Client: My target is a DUF86 domain-containing protein from Methanomicrobiaceae. The site mixes greasy side chains with acidic and basic ones, mostly on helices. How does a minibinder cover the nonpolar parts while accommodating the charges beside them?

The target sequence is MLKSREIFLRHILDEMLFLHEYSSGITFDDLVGDEVLKRSFLRSIEVIGEAAKNIPLDYREKHPKLPWKDMAGMRNRLIHAYFSVDWEIVWNVVSDEIPSFIPIIRQLIDSCNNHNFTKPENNR

The starting binder is SAEARRERRRRAARRMYRRFRRENPESRRMSQSERLKAFRDYLEDVAEEEGDEDAEEALEELDELEEEYSSVEDSDIKAGLILFAIAASELVV

Computed backbone of the complex, before any changes:
């Protein structure tokens, strides 16, 4: 359903925006020393991966500019044990890689809105 | 198996990318296309050192990823997909 897909895309966007905002203006050492921030980043990554898995495969195949498989795979790797997490990898992914996908997610959400015009508001 | 060899190459690429990023902190301010090019140049330099198998494996993995994403025309987007695949690829196995 188009509205269901849009909801998952908005979850992905919201979490990428969170990661971008809270990794900006800090250092890797700041992240490593902040237990709350570390847990928050892992939660955001989990939500991104879970939302991506809820997007239908045929839709994902039509939109190869987003790393659907790797978003889901990253979740699977990073949610095991808190103490096993490679925080240098998390930092690089969050600070450098994830922000590059934000404009693309926005474009997909805009496309969903264009397809979801409500014609019952035909006040002519 | 082919899958095991591909996973070995991906792990080598991730180790080399981590090393590249530590040794080249300025790469943080590069575009994704610039960073991928710099990473490839770094790998070529390191592979010329005797017997650096991780750099050779990483170069092979970059070639595979560039082919995998060959349908993506925008070079910056394609590079971002490639670098994300490497950075996020540590498997749970």
């Amino acid at each position: 359903m188009l509205k269901s897909r849009e909801i998952f895309l908005r979850h992905i966007l919201d979490e990428m925006l969170f990661l971008h905002e809270y990794s900006s203006g800090i250092t890797f050492d700041d992240l490593v020393g902040d237990e709350v921030l570390k847990r928050s980043f892992l939660r955001s990554i989990e939500v991104i991966g879970e939302a991506a898995k809820n997007i239908p495969l045929d839709y994902r195949e039509k939109h190869p500019k987003l790393p659907w498989k790797d978003m889901a795979g990253m979740r699977n790797r990073l949610i095991h044990a808190y103490f096993s997490v490679d925080w240098e990898i998390v930092w690089n992914v969050v600070s450098d890689e994830i922000p590059s996908f934000i404009p693309i997610i926005r474009q997909l959400i805009d496309s969903c809105n264009n397809h979801n015009f409500t014609k019952p508001e035909n006040n002519r | 198996s082919a899958e095991a060899r591909r996973e070995r190459r991906r792990r080598a690429a991730r180790r080399m990318y981590r090393r590249f990023r530590r040794e080249n902190p300025e790469s943080r301010r590069m575009s994704q296309s610039e960073r991928l090019k710099a990473f490839r140049d770094y790998l070529e330099d390191v592979a010329e050192e005797e017997g650096d198998e991780d750099a050779e494996e990483a170069l092979e993995e970059l070639d595979e990823l560039e082919e995998e994403y060959s349908s993506v025309e925008d070079s910056d987007i394609k590079a971002g997909l490639i670098l994300f695949a490497i950075a996020a690829s540590e498997l749970v196995v």

Consultant: We can compare each design with the parent sequence, meaning the best one up to that point. All structures and binding outcomes here are computed predictions, not laboratory measurements.

Client: Take A85Q with V92F. Binder Ala85, in helix 5, grazes target Asp70, and Val92, in the following loop, grazes target Arg77.

Consultant: That design ranks far lower, and its position on the target is uncertain. Both side chains grow, so crowding is plausible, but neither can be singled out.

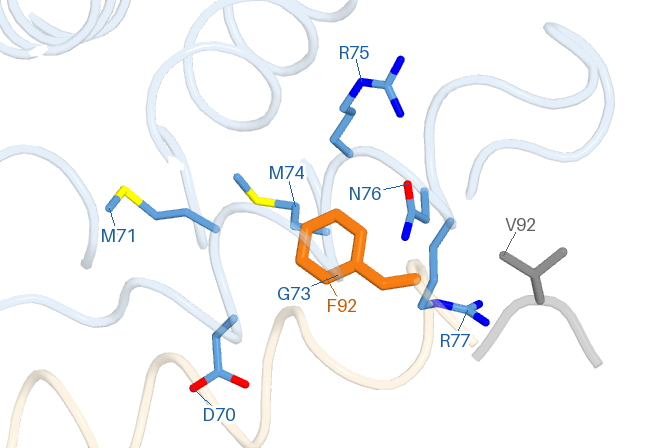
V92F near target Met74 and Arg77, with the variant laid onto the earlier pose, the old side chain gray, the new one orange and target residues blue. Each close-up shows one of several predicted models, with close polar atoms joined by dashes; the discussion ignores those that don't recur across predictions.

Client: What about I77V and A88L in helix 5? Binder Ile77 rests against target Lys65 and Ile104, and Ala88 against target Met74.

Consultant: The pair ranks much lower. No reliable binding arrangement emerges, so there are no contacts to explain the drop.

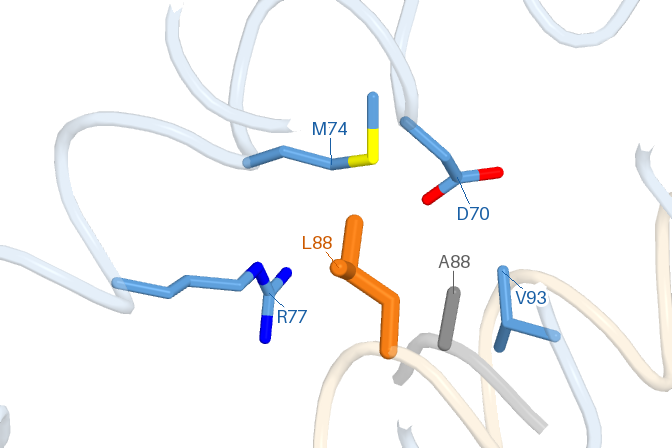
A88L with target Asp70, Met74, Arg77 and Val93.

Client: And R28M with E90N? Binder Arg28, in helix 2, lies against target Trp91, hydrogen-bonds to Ser95 and forms a salt bridge with Asp96. Binder Glu90, in helix 5, skims target Arg77.

Consultant: It ranks lower. Met28 only brushes target Asp96, and Asn90 target Ile89. Losing arginine's polar contacts may be the cost, though the substitutions come together.

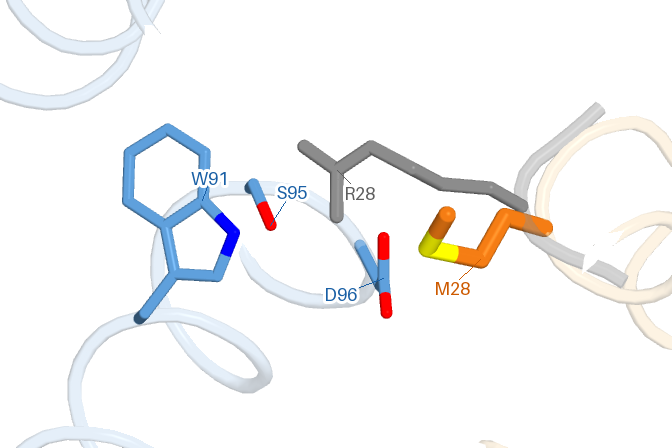
R28M with target Trp91, Ser95 and Asp96.

Client: How does G80A fare? Binder Gly80, in helix 5, hardly reaches target Glu97 and Phe101.

Consultant: This one ranks higher and becomes the parent sequence. The new methyl group settles against target Phe101, probably filling a small nonpolar gap. Alanine also favors a helix more than glycine does.

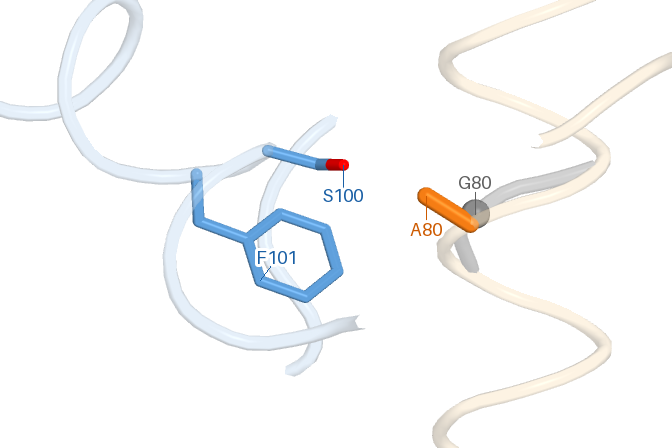
G80A with target Ser100 and Phe101.

Client: What does E90G do? In this parent sequence, binder Glu90 leans on target Arg77.

Consultant: The ranking is essentially unchanged, so it is not kept. Gly90 sits lightly by target Asp86 and Ile89, while binder Leu91 gains contact with target Val90. The glutamate seems dispensable.

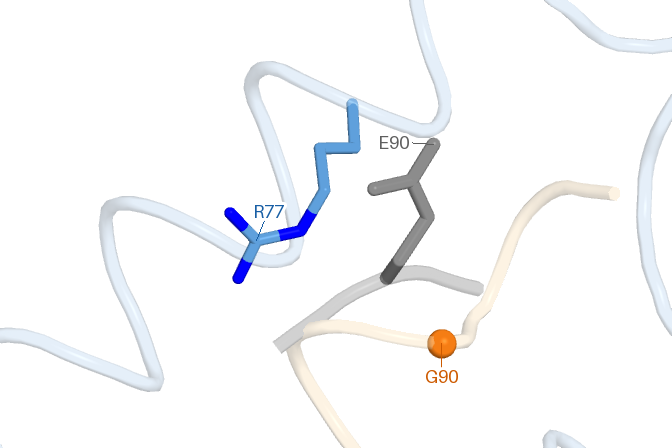
E90G beside target Arg77.

Client: And E90Y, replacing that same glutamate against target Arg77?

Consultant: It ranks about level, and the parent sequence stays. Tyr90 just skims target Arg77 and Ile89, while binder Leu91 picks up target Ile45 and Val90. With both glycine and tyrosine tolerated, this side chain probably contributes little.

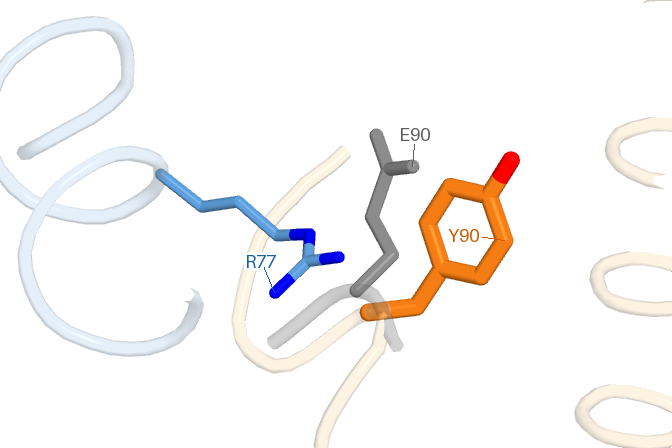
E90Y beside target Arg77.

Client: Consider Y17R and R18K in helix 1. Binder Tyr17 hydrogen-bonds to target Glu97, while Arg18 pairs with target Asp86 and touches Ile89.

Consultant: Together they rank higher, and both carry forward. Arg17 forms salt bridges with target Asp96 and Glu97. Lys18 keeps the old contacts and adds target Glu88, though binder Arg28 loses its bonds to target Ser95 and Asp96. Extra positive charge facing an acidic patch is a likely explanation, but neither substitution is isolated.

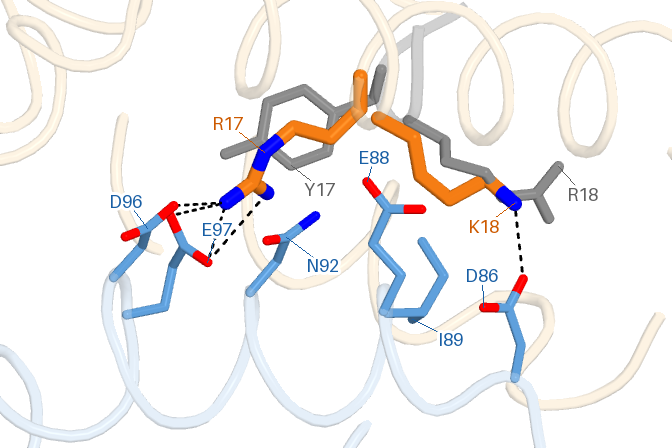
Y17R and R18K with target Asp86, Glu88, Ile89, Asp96 and Glu97.

Client: What of R21Y with I77F? Binder Arg21, in helix 1, hydrogen-bonds to target Asn92 and pairs with Asp96. Binder Ile77 still meets target Lys65 and Ile104.

Consultant: These rank far lower, with no dependable placement. Tyrosine cannot supply the salt bridge, and phenylalanine may fit poorly at 77. Either could be responsible.

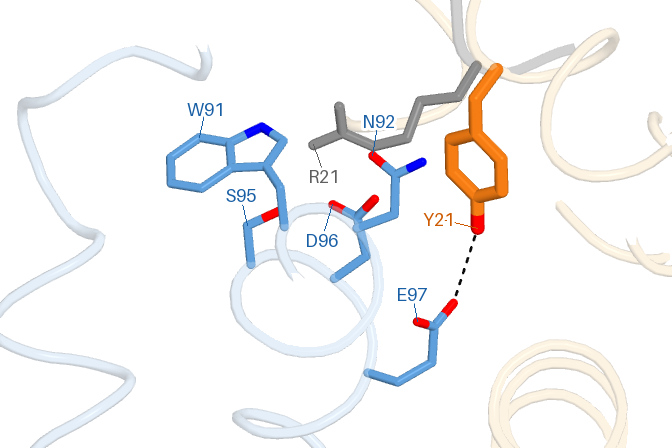
R21Y with target Trp91, Asn92 and Asp96.

Client: How about V93L? Binder Val93, the terminal residue, lies against target Asp86 and makes a backbone hydrogen bond with Ser84.

Consultant: The rank hardly moves, and valine stays. Leucine preserves both contacts, which makes sense for a bond that uses only main-chain atoms.

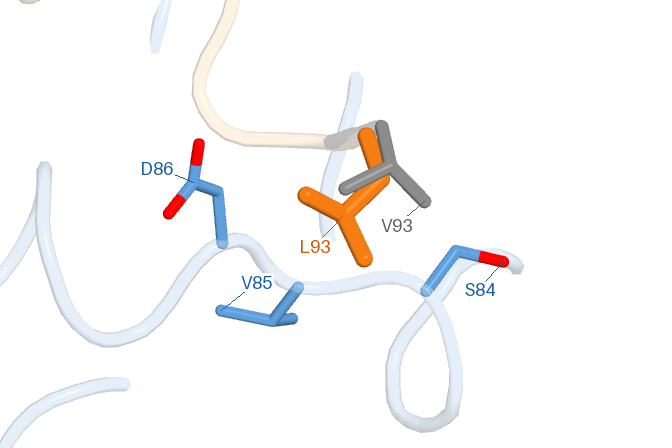
V93L with target Ser84, Val85 and Asp86.

Client: Now Q32E, Y69F and F84W. Binder Gln32, in helix 3, hydrogen-bonds to target Ser100 and the Asp96 backbone. Binder Tyr69, in helix 4, grazes target Asp70. Binder Phe84, in helix 5, nestles among target Pro67, Asp70, Met71, Met74, Val93, Glu97 and Phe101.

Consultant: The combination ranks much lower and yields no trustworthy complex. Tryptophan might overfill that largely nonpolar pocket, or glutamate might be repelled by the nearby acids.

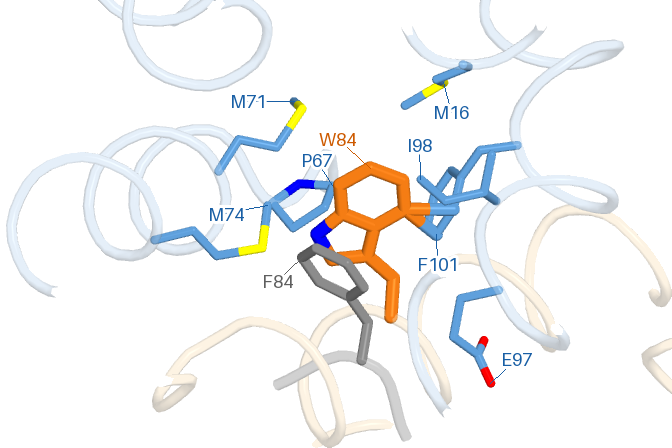
F84W among target Pro67, Met71, Met74 and Phe101.

Client: What happens with K18H and L91T? Binder Lys18 pairs with target Asp86 and touches Glu88 and Ile89. Binder Leu91, in the terminal loop, covers target Met74 and Leu78 and bonds backbone to backbone with Asp86.

Consultant: This design ranks lower. His18 only grazes its neighbors, and Thr91 holds no lasting contact. Histidine is mostly neutral and threonine is smaller and more polar, so weaker charge pairing and lost nonpolar cover may both contribute.

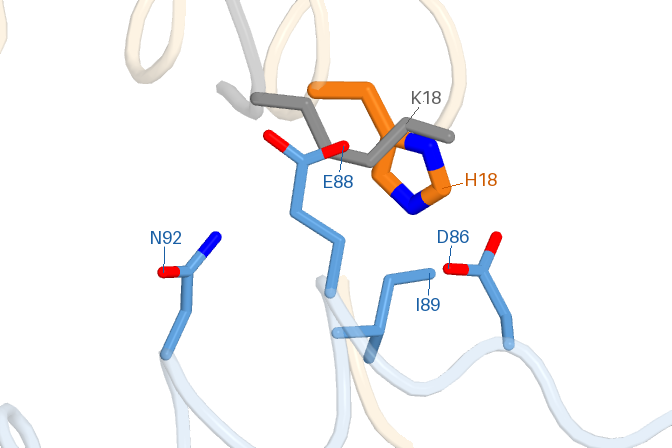
K18H with target Asp86, Glu88 and Ile89.

Client: And R17E with A80M? Binder Arg17 bridges target Asp96 and Glu97, and Ala80 abuts target Phe101.

Consultant: They rank far lower. Glu17 puts a negative charge beside target Glu97, suggesting repulsion where there was attraction. Met80 reaches target Ser100 as well as Phe101, but binder Leu83 loses target Glu97, so added bulk may also disturb the fit.

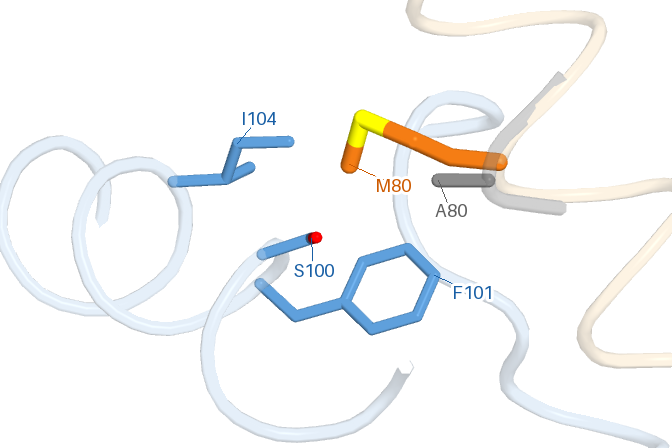
A80M with target Ser100, Phe101 and Ile104.

Client: What about R10E, S89G and E90G? Binder Arg10, in helix 1, has no persistent target contact. At the end of helix 5, the Ser89 backbone hydrogen-bonds to target Arg77, and Glu90 brushes target Arg77 and Ile89.

Consultant: The design ranks higher, and all three enter the parent sequence. Glu10 stays off the interface, Gly89 keeps the backbone bond, and Gly90 makes only faint contact. Binder Ala88, Leu91 and Val92 gain target Asp70, Val90 and Arg77 respectively, while binder Arg14 loses its contacts. The glycines may let the tail settle, but E90G alone made no difference earlier, and the credit cannot be assigned.

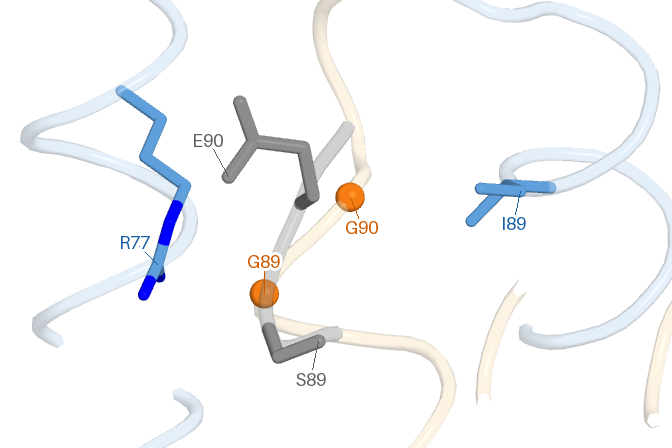
S89G and E90G with target Arg77 and Ile89.

Client: What does A88L do by itself? Binder Ala88 now touches target Asp70 and Met74.

Consultant: It ranks about the same and is not adopted. Leu88 retains both contacts and takes over the backbone bond to target Arg77 from binder Gly89, while binder Leu91 loses target Met74. That looks like an even trade. Leucine fits here, so its earlier drop may reflect I77V, the combination or the different parent sequence.

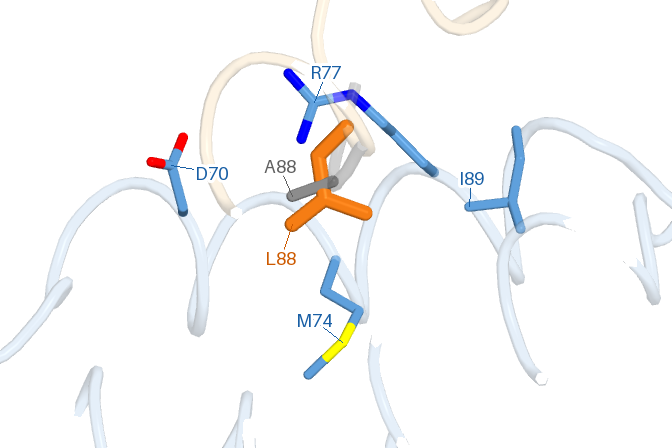
A88L with target Asp70, Met74, Arg77 and Ile89.

Client: Consider K18Y, Y69Q and V92W. Binder Lys18 still pairs with target Asp86, Tyr69 skims target Asp70, and Val92 sits against target Arg77, Ala81 and Ser84.

Consultant: That ranks far lower. Tyr18 hydrogen-bonds to target Glu88 but has no salt bridge, Gln69 grazes target Pro64, and Trp92 retains only target Arg77. Lost charge and an oversized ring are both plausible causes, the latter consistent with the design containing V92F.

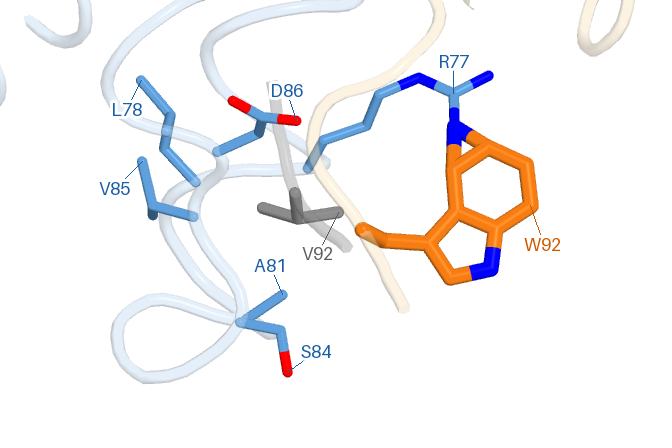
V92W with target Arg77, Ala81 and Ser84.

Client: How do R28T, F84Y and A85N fare? Binder Arg28 now only brushes target residues such as Trp91 and Asp96, Phe84 fills its pocket by target Met71 and Met74, and Ala85 grazes target Asp70.

Consultant: They rank much lower, and the binding geometry is unresolved. Burying a hydroxyl at 84 could be costly. However, the other designs changing 28 or 85 also fall, so the cause remains open.

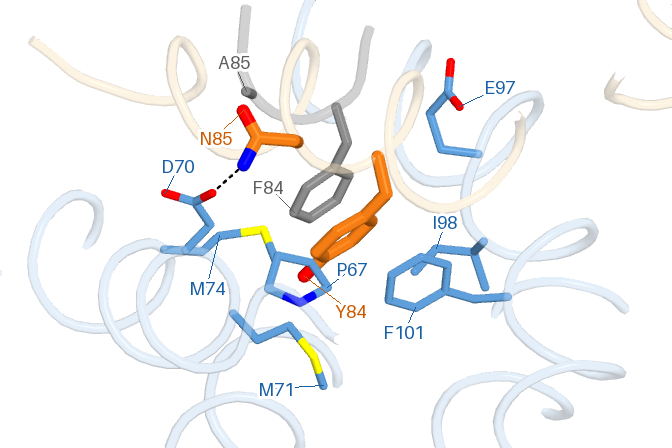
F84Y and A85N with target Asp70, Met71, Met74 and Phe101.

Client: And R17Y, Q32D and I77A? Binder Arg17 pairs with target Asp96 and Glu97, Gln32 bonds to target Ser100 and the Asp96 backbone, and Ile77 contacts target Lys65 and Ile104.

Consultant: The result ranks lower. Tyr17 offers only a hydrogen bond to target Glu97. Asp32 keeps target Ser100 but brings like charge near Glu97, and Ala77 no longer reaches target Ile104. Each could weaken predicted binding.

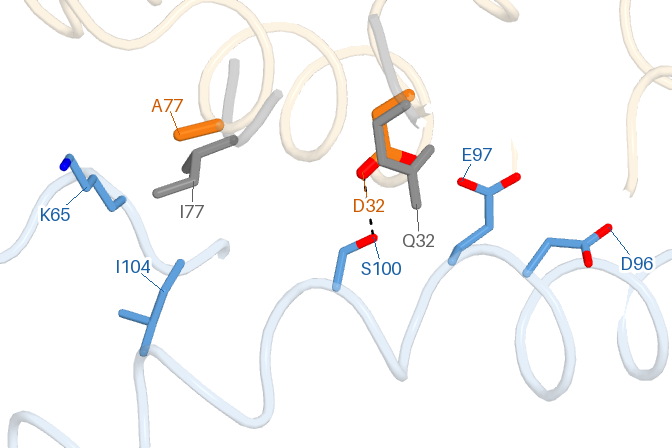
Q32D and I77A with target Lys65, Glu97, Ser100 and Ile104.

Client: Which design is best overall?

Consultant: The one carrying R10E, Y17R, R18K, G80A, S89G and E90G. It ranks far higher than the start, and its interface is predicted with confidence.

Its sequence is SAEARRERRERAARRMRKRFRRENPESRRMSQSERLKAFRDYLEDVAEEEGDEDAEEALEELDELEEEYSSVEDSDIKAALILFAIAAGGLVV

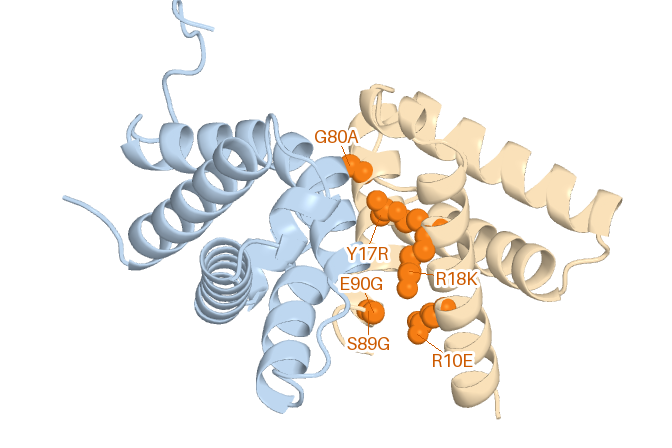
The final complex, with the target pale blue, the binder pale orange and side chains differing from the start as orange spheres.

Client: So what does this target want from a binder?

Consultant: The predictions favor a positive face beside a closely fitted nonpolar helix. Binder Arg17, Lys18, Arg21, Arg22 and Arg35 pair with the acidic stretch of target Asp86, Glu88, Asp96 and Glu97, while neutral Gln32 adds hydrogen bonds.

On helix 5, binder Phe84 occupies the pocket around target Met71, Met74 and Phe101, supported by Ile77, Leu81 and a small Ala80, the one gain traced to a single substitution. In the tail, binder Leu91 and Val92 supply aliphatic contacts, and Leu91 and Val93 bond to the target's backbone. Binder positions 88, 90 and 93 tolerate some variety.

The predictions argue against acids at binder positions 17 and 32, losing the positive charge at 18, replacing Ile77, Phe84 or Leu91, and aromatic bulk at 92. Those cautions all come from combined substitutions, so each is an inference.